Designing a minibinder against a DUF1857 protein

A phenylalanine on one of the target's helices is the landmark of this site, which also takes in neighbouring strands and loops. The target is a DUF1857 domain-containing protein from Pseudomonadota, and the binder is a 90-residue helical miniprotein. Every structure here, and every verdict on whether binding rises, falls or holds, is computed rather than measured.

Target sequence: MYFEHLVEINDPADPLAETLGLEQVWTGLMYRVHEPTVFLPGLDRCVVREESPNRVSRELHFGNARILDNVTFRHKEWVCFESAATPEHAGGRLKISLEQPDGERLFLRFTYETTLSEGMAEEEGVQVSEFVKSAYRASDLDTVRVIRMIATTGRPQ

Starting binder: GEEDEERKEELLGRIAELFERVKTALINRGVIAGFGETRDPVEQEALRLAARAQAALERLTASNERLERLIERLEEVLEEMEEEDEAAAQ

That phenylalanine is target F131. At the start, the binder's first two helices lie against it, and the loop between them runs past target F62 and the stretch from P87 to R93. Edits always name binder residues, and each round is made on, and compared with, the best design so far, called the baseline.

What does F19L/L26Q/R29K/R59M do? Binder F19 and L26 both rest on target F131, R29 grazes target F62, A65 and H89, and R59 has no lasting contact. Predicted affinity is much lower. The binder shifts, L19 only brushes F131 and Q26 leaves the interface. Thinning the hydrophobic cover around that ring is a likely cause, though the edits cannot be separated.

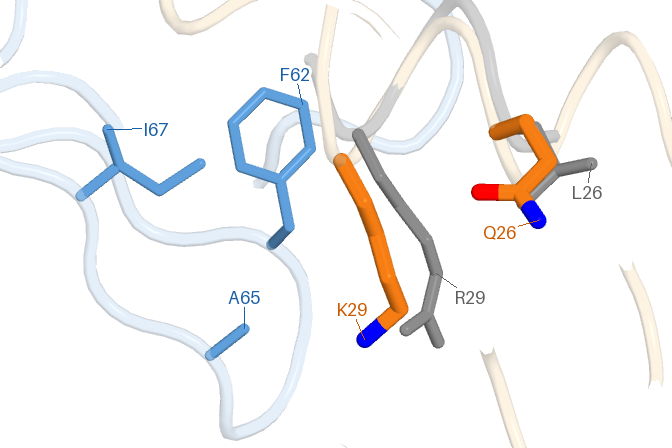
R29K and L26Q near target F62, A65 and I67, with the old binder laid onto the new pose; old side chains are gray, new ones orange and target residues blue. Here and below, any dashes link polar atoms that lie close in one sampled model; the text follows the consensus of the predictions, so the two can differ.

How does L26Y/E37M/A50I/R52E fare? Binder L26 and A50 touch target F131, while R52 has no steady partner. E37 hydrogen-bonds to the side chain of target T115 and pairs its backbone with target A90. The predicted effect is strongly negative. In a shifted pose, Y26 still meets F131 but I50 does not, and M37 makes neither hydrogen bond. Binder R39 also loses its backbone bond to target E88. Methionine cannot stand in for a polar side chain, which may loosen the loop.

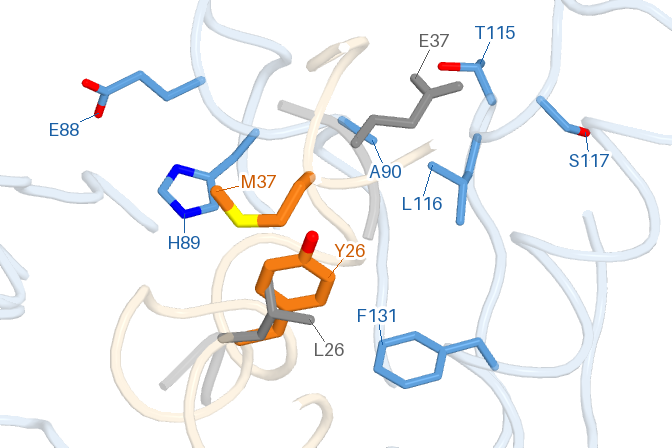
E37M and L26Y with target A90, T115, L116 and F131.

What about F19V/A50M, which shrinks one binder residue touching target F131 and enlarges another? The variant is far less likely to bind, by the model. M50 reaches the ring, but V19 falls short, and binder L47 loses target V128. Bulk at 50 apparently does not replace an aromatic at 19, and may itself crowd the interface.

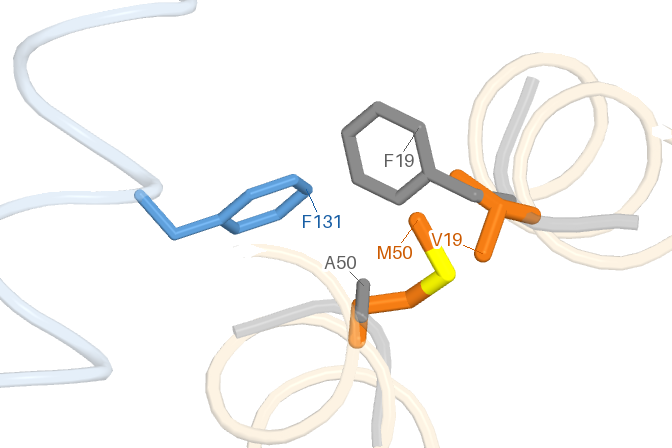
A50M and F19V around target F131.

How does the loop respond to G30M/F35L? Binder G30 skims target F62, I67 and H89, and F35 lies against target G92, R93, Y112 and T114. The pair is predicted to weaken binding greatly. M30 finds target V132 and L35 moves to target I67, H89 and G91, while the whole binder shifts and its L26 comes off target F131. Losing either the flexible glycine or the ring could explain the rearrangement.

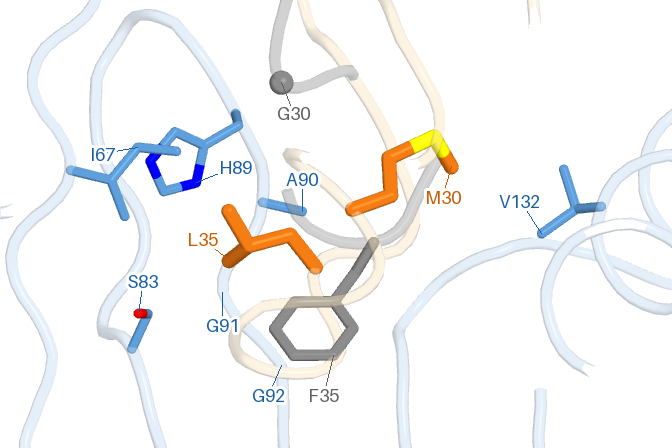
F35L and G30M with target I67, H89, G91 and V132.

What follows from F35P/E37Q/R52N/R59Y? Binder F35 fills the patch by target Y112, E37 bonds to target A90 and T115, and neither arginine has a regular partner. These edits are predicted to be very harmful. The model cannot place the binder reliably, so there are no new contacts to interpret. Proline restricts the backbone and lacks an amide hydrogen, making it a plausible but unproven culprit.

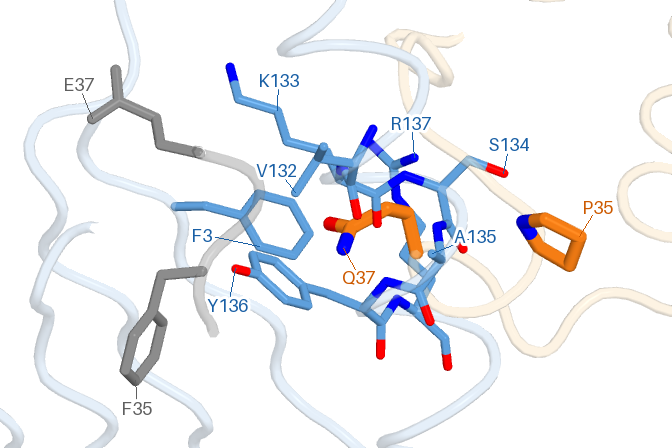
F35P and E37Q, with the variant laid onto the baseline's pose, alongside target V132, A135 and Y136.

Where does G34Y/F35E/R39A/R52Y lead? Binder G34 just reaches target I67, F35 sits by target Y112, R39 lies along target P87 and E88, and R52 is free. Predicted affinity is about unchanged, and the baseline stays. Y34 nestles among target L40, L60, F62 and I67 and hydrogen-bonds to target R58 and D69. E35 bonds to target H89 and A90, and A39 keeps the backbone bond to E88. The tyrosine's new contacts may offset the loss of the phenylalanine.

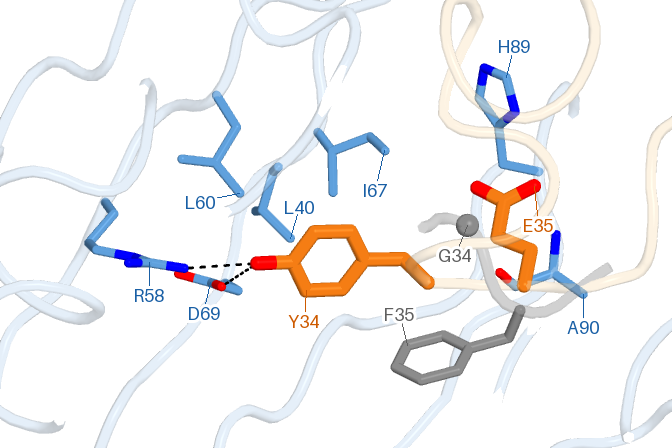
F35E and G34Y with target L40, R58, L60, I67, D69 and H89.

What is the effect of G30N/A33L? Binder G30 lightly contacts target F62, I67 and H89, and A33 sits against F62. Predicted affinity drops sharply. N30 settles on F62 and I67, while L33 turns to target Y136 and S139. The loop may need small residues here: both variants that replace G30 fare badly, although neither does so alone.

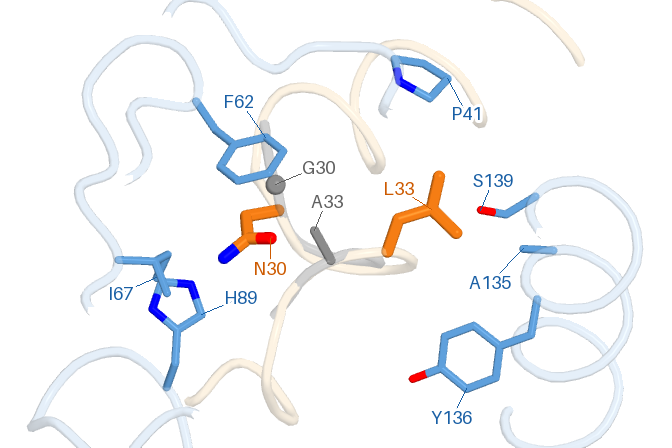
A33L and G30N with target F62, I67, Y136 and S139.

Does R52E matter by itself, reversing a binder charge that has no steady target contact? It is predicted to be harmless, with no gain to carry forward. E52 also stays unengaged. Binder R39 gains a bond to the backbone of target P87, and E37 loses its bond to target A90. This suggests that the other edits caused the loss when R52E appeared earlier.

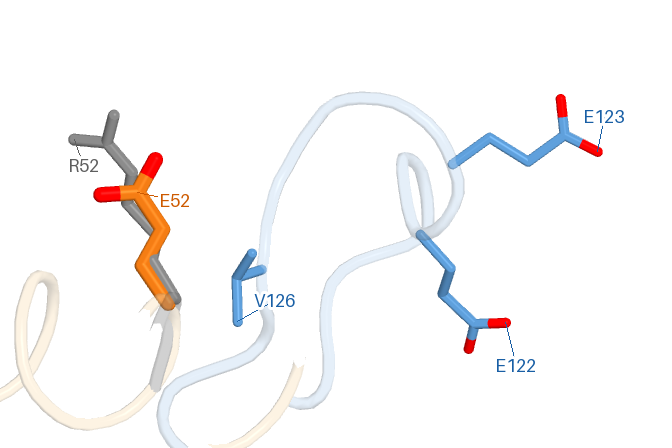
R52E near target E122, E123 and V126.

What comes of D40N, at a binder loop position with no lasting contact? The predicted effect is positive, and this becomes the baseline. N40 does not engage the target either. Binder A88 gains target N64 and L47 loses target V128, which hardly explains the result. Removing a negative charge might suit a site rich in glutamates.

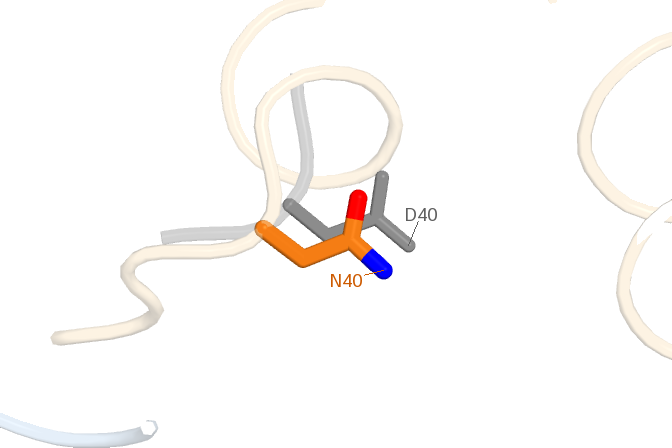
D40N, with no target residue close enough to be drawn.

How does L26F/N28Y/G36Y/R48Q compare? Binder L26 contacts target F131, N28 meets target G42, G36 grazes target L116 and Y136, and R48 forms a salt bridge with target E124. By the model, binding becomes much less likely. The pose moves, F26 loses F131, and Q48 makes no salt bridge. Y28 reaches target F62 and Y36 reaches target I67 and H89, but binder A33 loses F62 and E37 loses a bond to the backbone of target T115. The added rings probably displace contacts that were already useful.

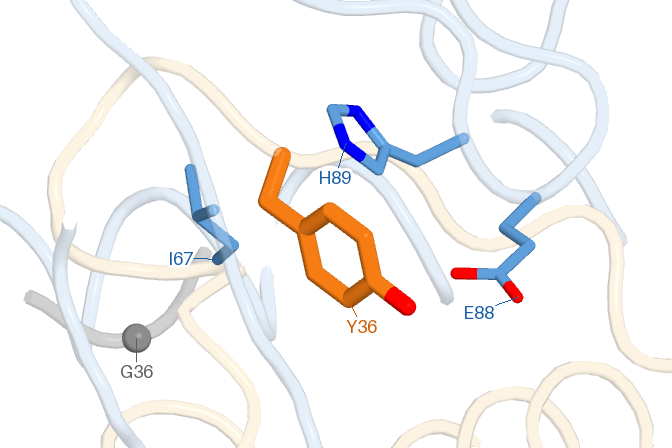
G36Y near target I67, E88 and H89, with the old binder laid onto the new pose.

What happens with G34A/E37N? Binder G34 only brushes target I67, while E37 hydrogen-bonds to target A90, T115 and L116. The pair is predicted to strengthen binding and is carried forward. A34 sets its methyl against target I67 and H89. N37 keeps bonds to A90 and T115 and adds one to the backbone of target G91. A little hydrophobic contact and a shorter, neutral polar group may both help.

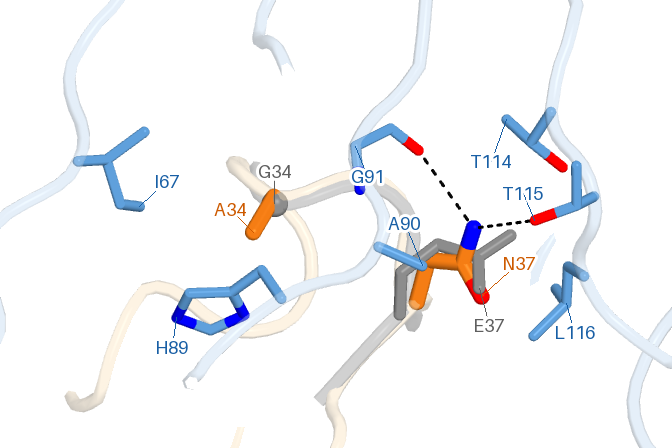
E37N and G34A with target I67, H89, A90, G91 and T115.

What does R29Q/Q54M change? Binder R29 skims target F62 and A65, and Q54 lies on target F131 while hydrogen-bonding to target S134. Predicted affinity is lower. Q29 skims the same residues. M54 touches target E130 and F131 but gives up the S134 bond, and binder R48 loses its salt bridge. Glutamine probably suits this spot because it serves both the ring and the neighbouring hydroxyl.

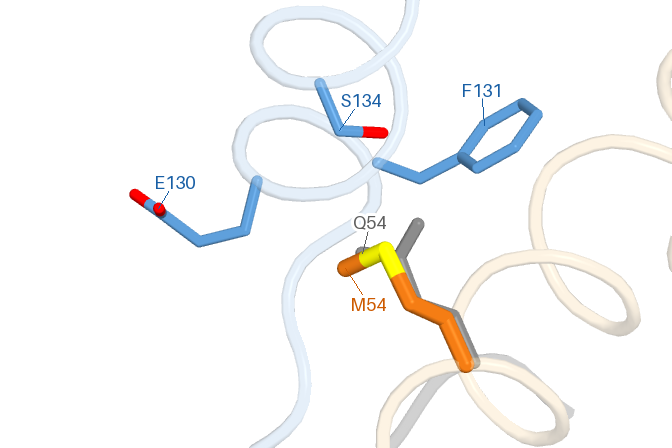
Q54M with target E130, F131 and S134.

Does N28S make a difference, given that binder N28 now only grazes target P41, G42, F62 and G63? The predicted effect is neutral, so the baseline stays. S28 remains in light contact with G42 and F62. Either small polar residue seems to fit this edge of the site.

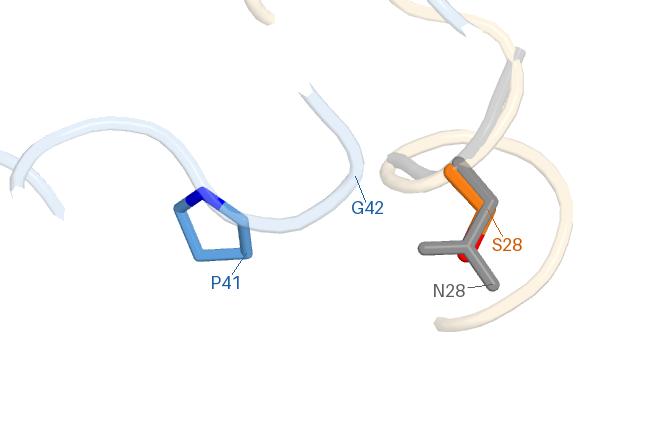
N28S beside target P41 and G42.

What of F19W/D85Q, where binder F19 rests on target F131 and D85 brushes target N64? The variant is about as likely to bind, by the model, and is not adopted. Both new residues keep the same partners. Tryptophan holds the contact that leucine and valine weakened or lost, suggesting that position 19 needs an aromatic ring's reach.

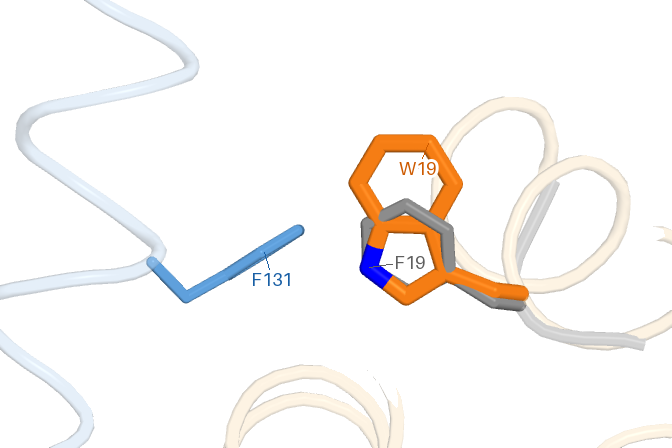
F19W beside target F131.

How does N28S/F35K/R48E/L60G turn out? Binder N28 is peripheral, F35 occupies the patch by target Y112 and T114, R48 pairs with target E124, and L60 has no steady contact. The set is predicted to be helpful and becomes the baseline. K35 lies along target I67 and H89 and makes a backbone bond with target G91, while binder N37 gains a bond to the backbone of target T115. E48 gives up the salt bridge, and G60 stays clear of the target. N28S was neutral alone, so the gain probably lies among the other edits.

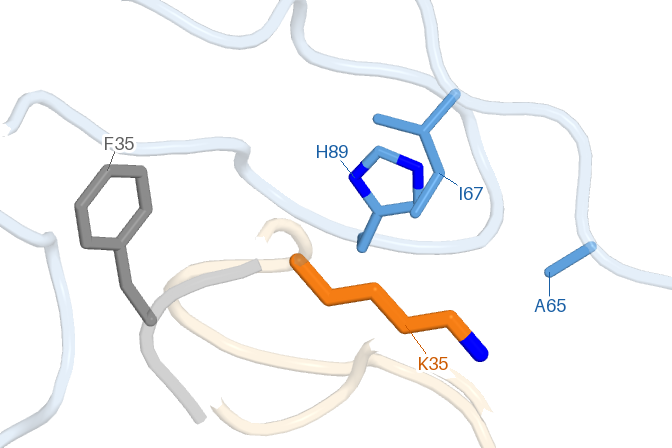
F35K near target A65, I67 and H89, with the old binder laid onto the new pose.

What results from N37T/D85L? Binder N37 bonds to target A90 and to both the backbone and side chain of target T115, and D85 grazes target N64. The edits are predicted to weaken binding. T37 keeps the bonds to the target's backbone but loses the one to the T115 side chain, along with its close fit against target L116. L85 makes no lasting contact. Threonine may be too short to do what asparagine and glutamate do here.

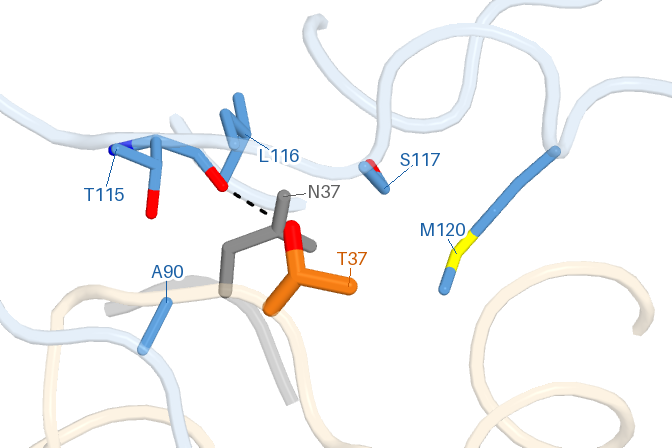
N37T with target A90, T115 and L116.

What if S28N/A34G/K35F/N37E restores these starting residues? Binder S28 skims target G42, A34 touches target F62 and I67 and bonds to target S83, K35 lies by target H89, and N37 bonds to target A90 and T115. Predicted affinity is about the same, and the baseline stands. G34 makes little contact, but F35 returns to target Y112 and T114, and E37 bonds to T115. The loop seems to have alternative fits of similar merit. Because this variant differs from the earlier D40N baseline only by R48E/L60G, that pair probably contributes, though its own contacts do not show how.

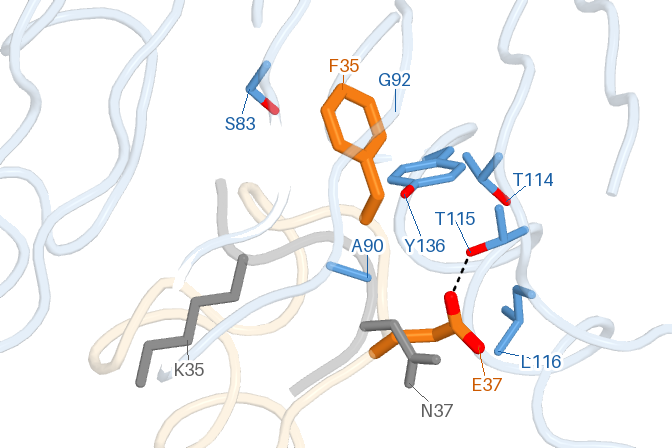
K35F and N37E with target A90, G92, T114, T115 and L116, the old binder laid onto the new pose.

The best design carries N28S/G34A/F35K/E37N/D40N/R48E/L60G. Its interface is modelled with confidence, and its predicted affinity is far higher than at the start.

Final binder: GEEDEERKEELLGRIAELFERVKTALISRGVIAAKGNTRNPVEQEALELAARAQAALERGTASNERLERLIERLEEVLEEMEEEDEAAAQ

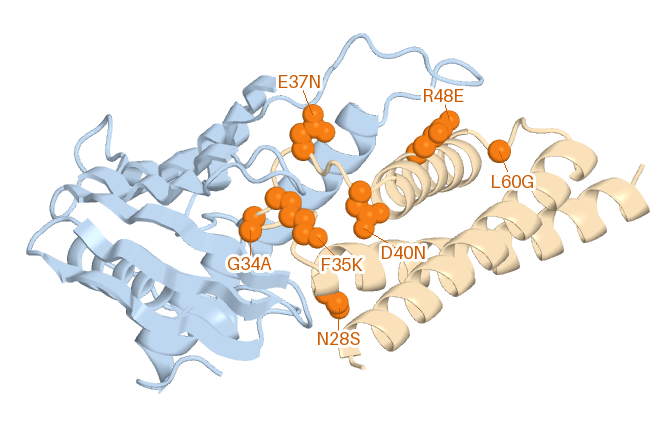
The final complex, with the target pale blue, the binder pale orange and side chains that differ from the start as orange spheres.

The predictions favor surrounding target F131 with an aromatic at binder position 19, a small alanine at 50 and a glutamine at 54 that also reaches target S134, supported by K23 and L47. In the binder's loop, they favor I32 against target A135 and Y136, small residues at 30 and 33, and asparagine or glutamate at 37 to bond with target T115. Positions 34 and 35 accept several pairings, while 39 bonds to target E88 through its backbone. Asparagine is preferred to aspartate at 40. In the final model, binder R52, R59 and R66 also engage the acidic target loop around E123 and E124, though no round tests those contacts alone.

The predictions argue against shrinking binder F19, enlarging A50, replacing L26 or the glycines at 30 and 36, and putting proline at 35. These warnings all come from combined edits, so they mark risks rather than individually established causes.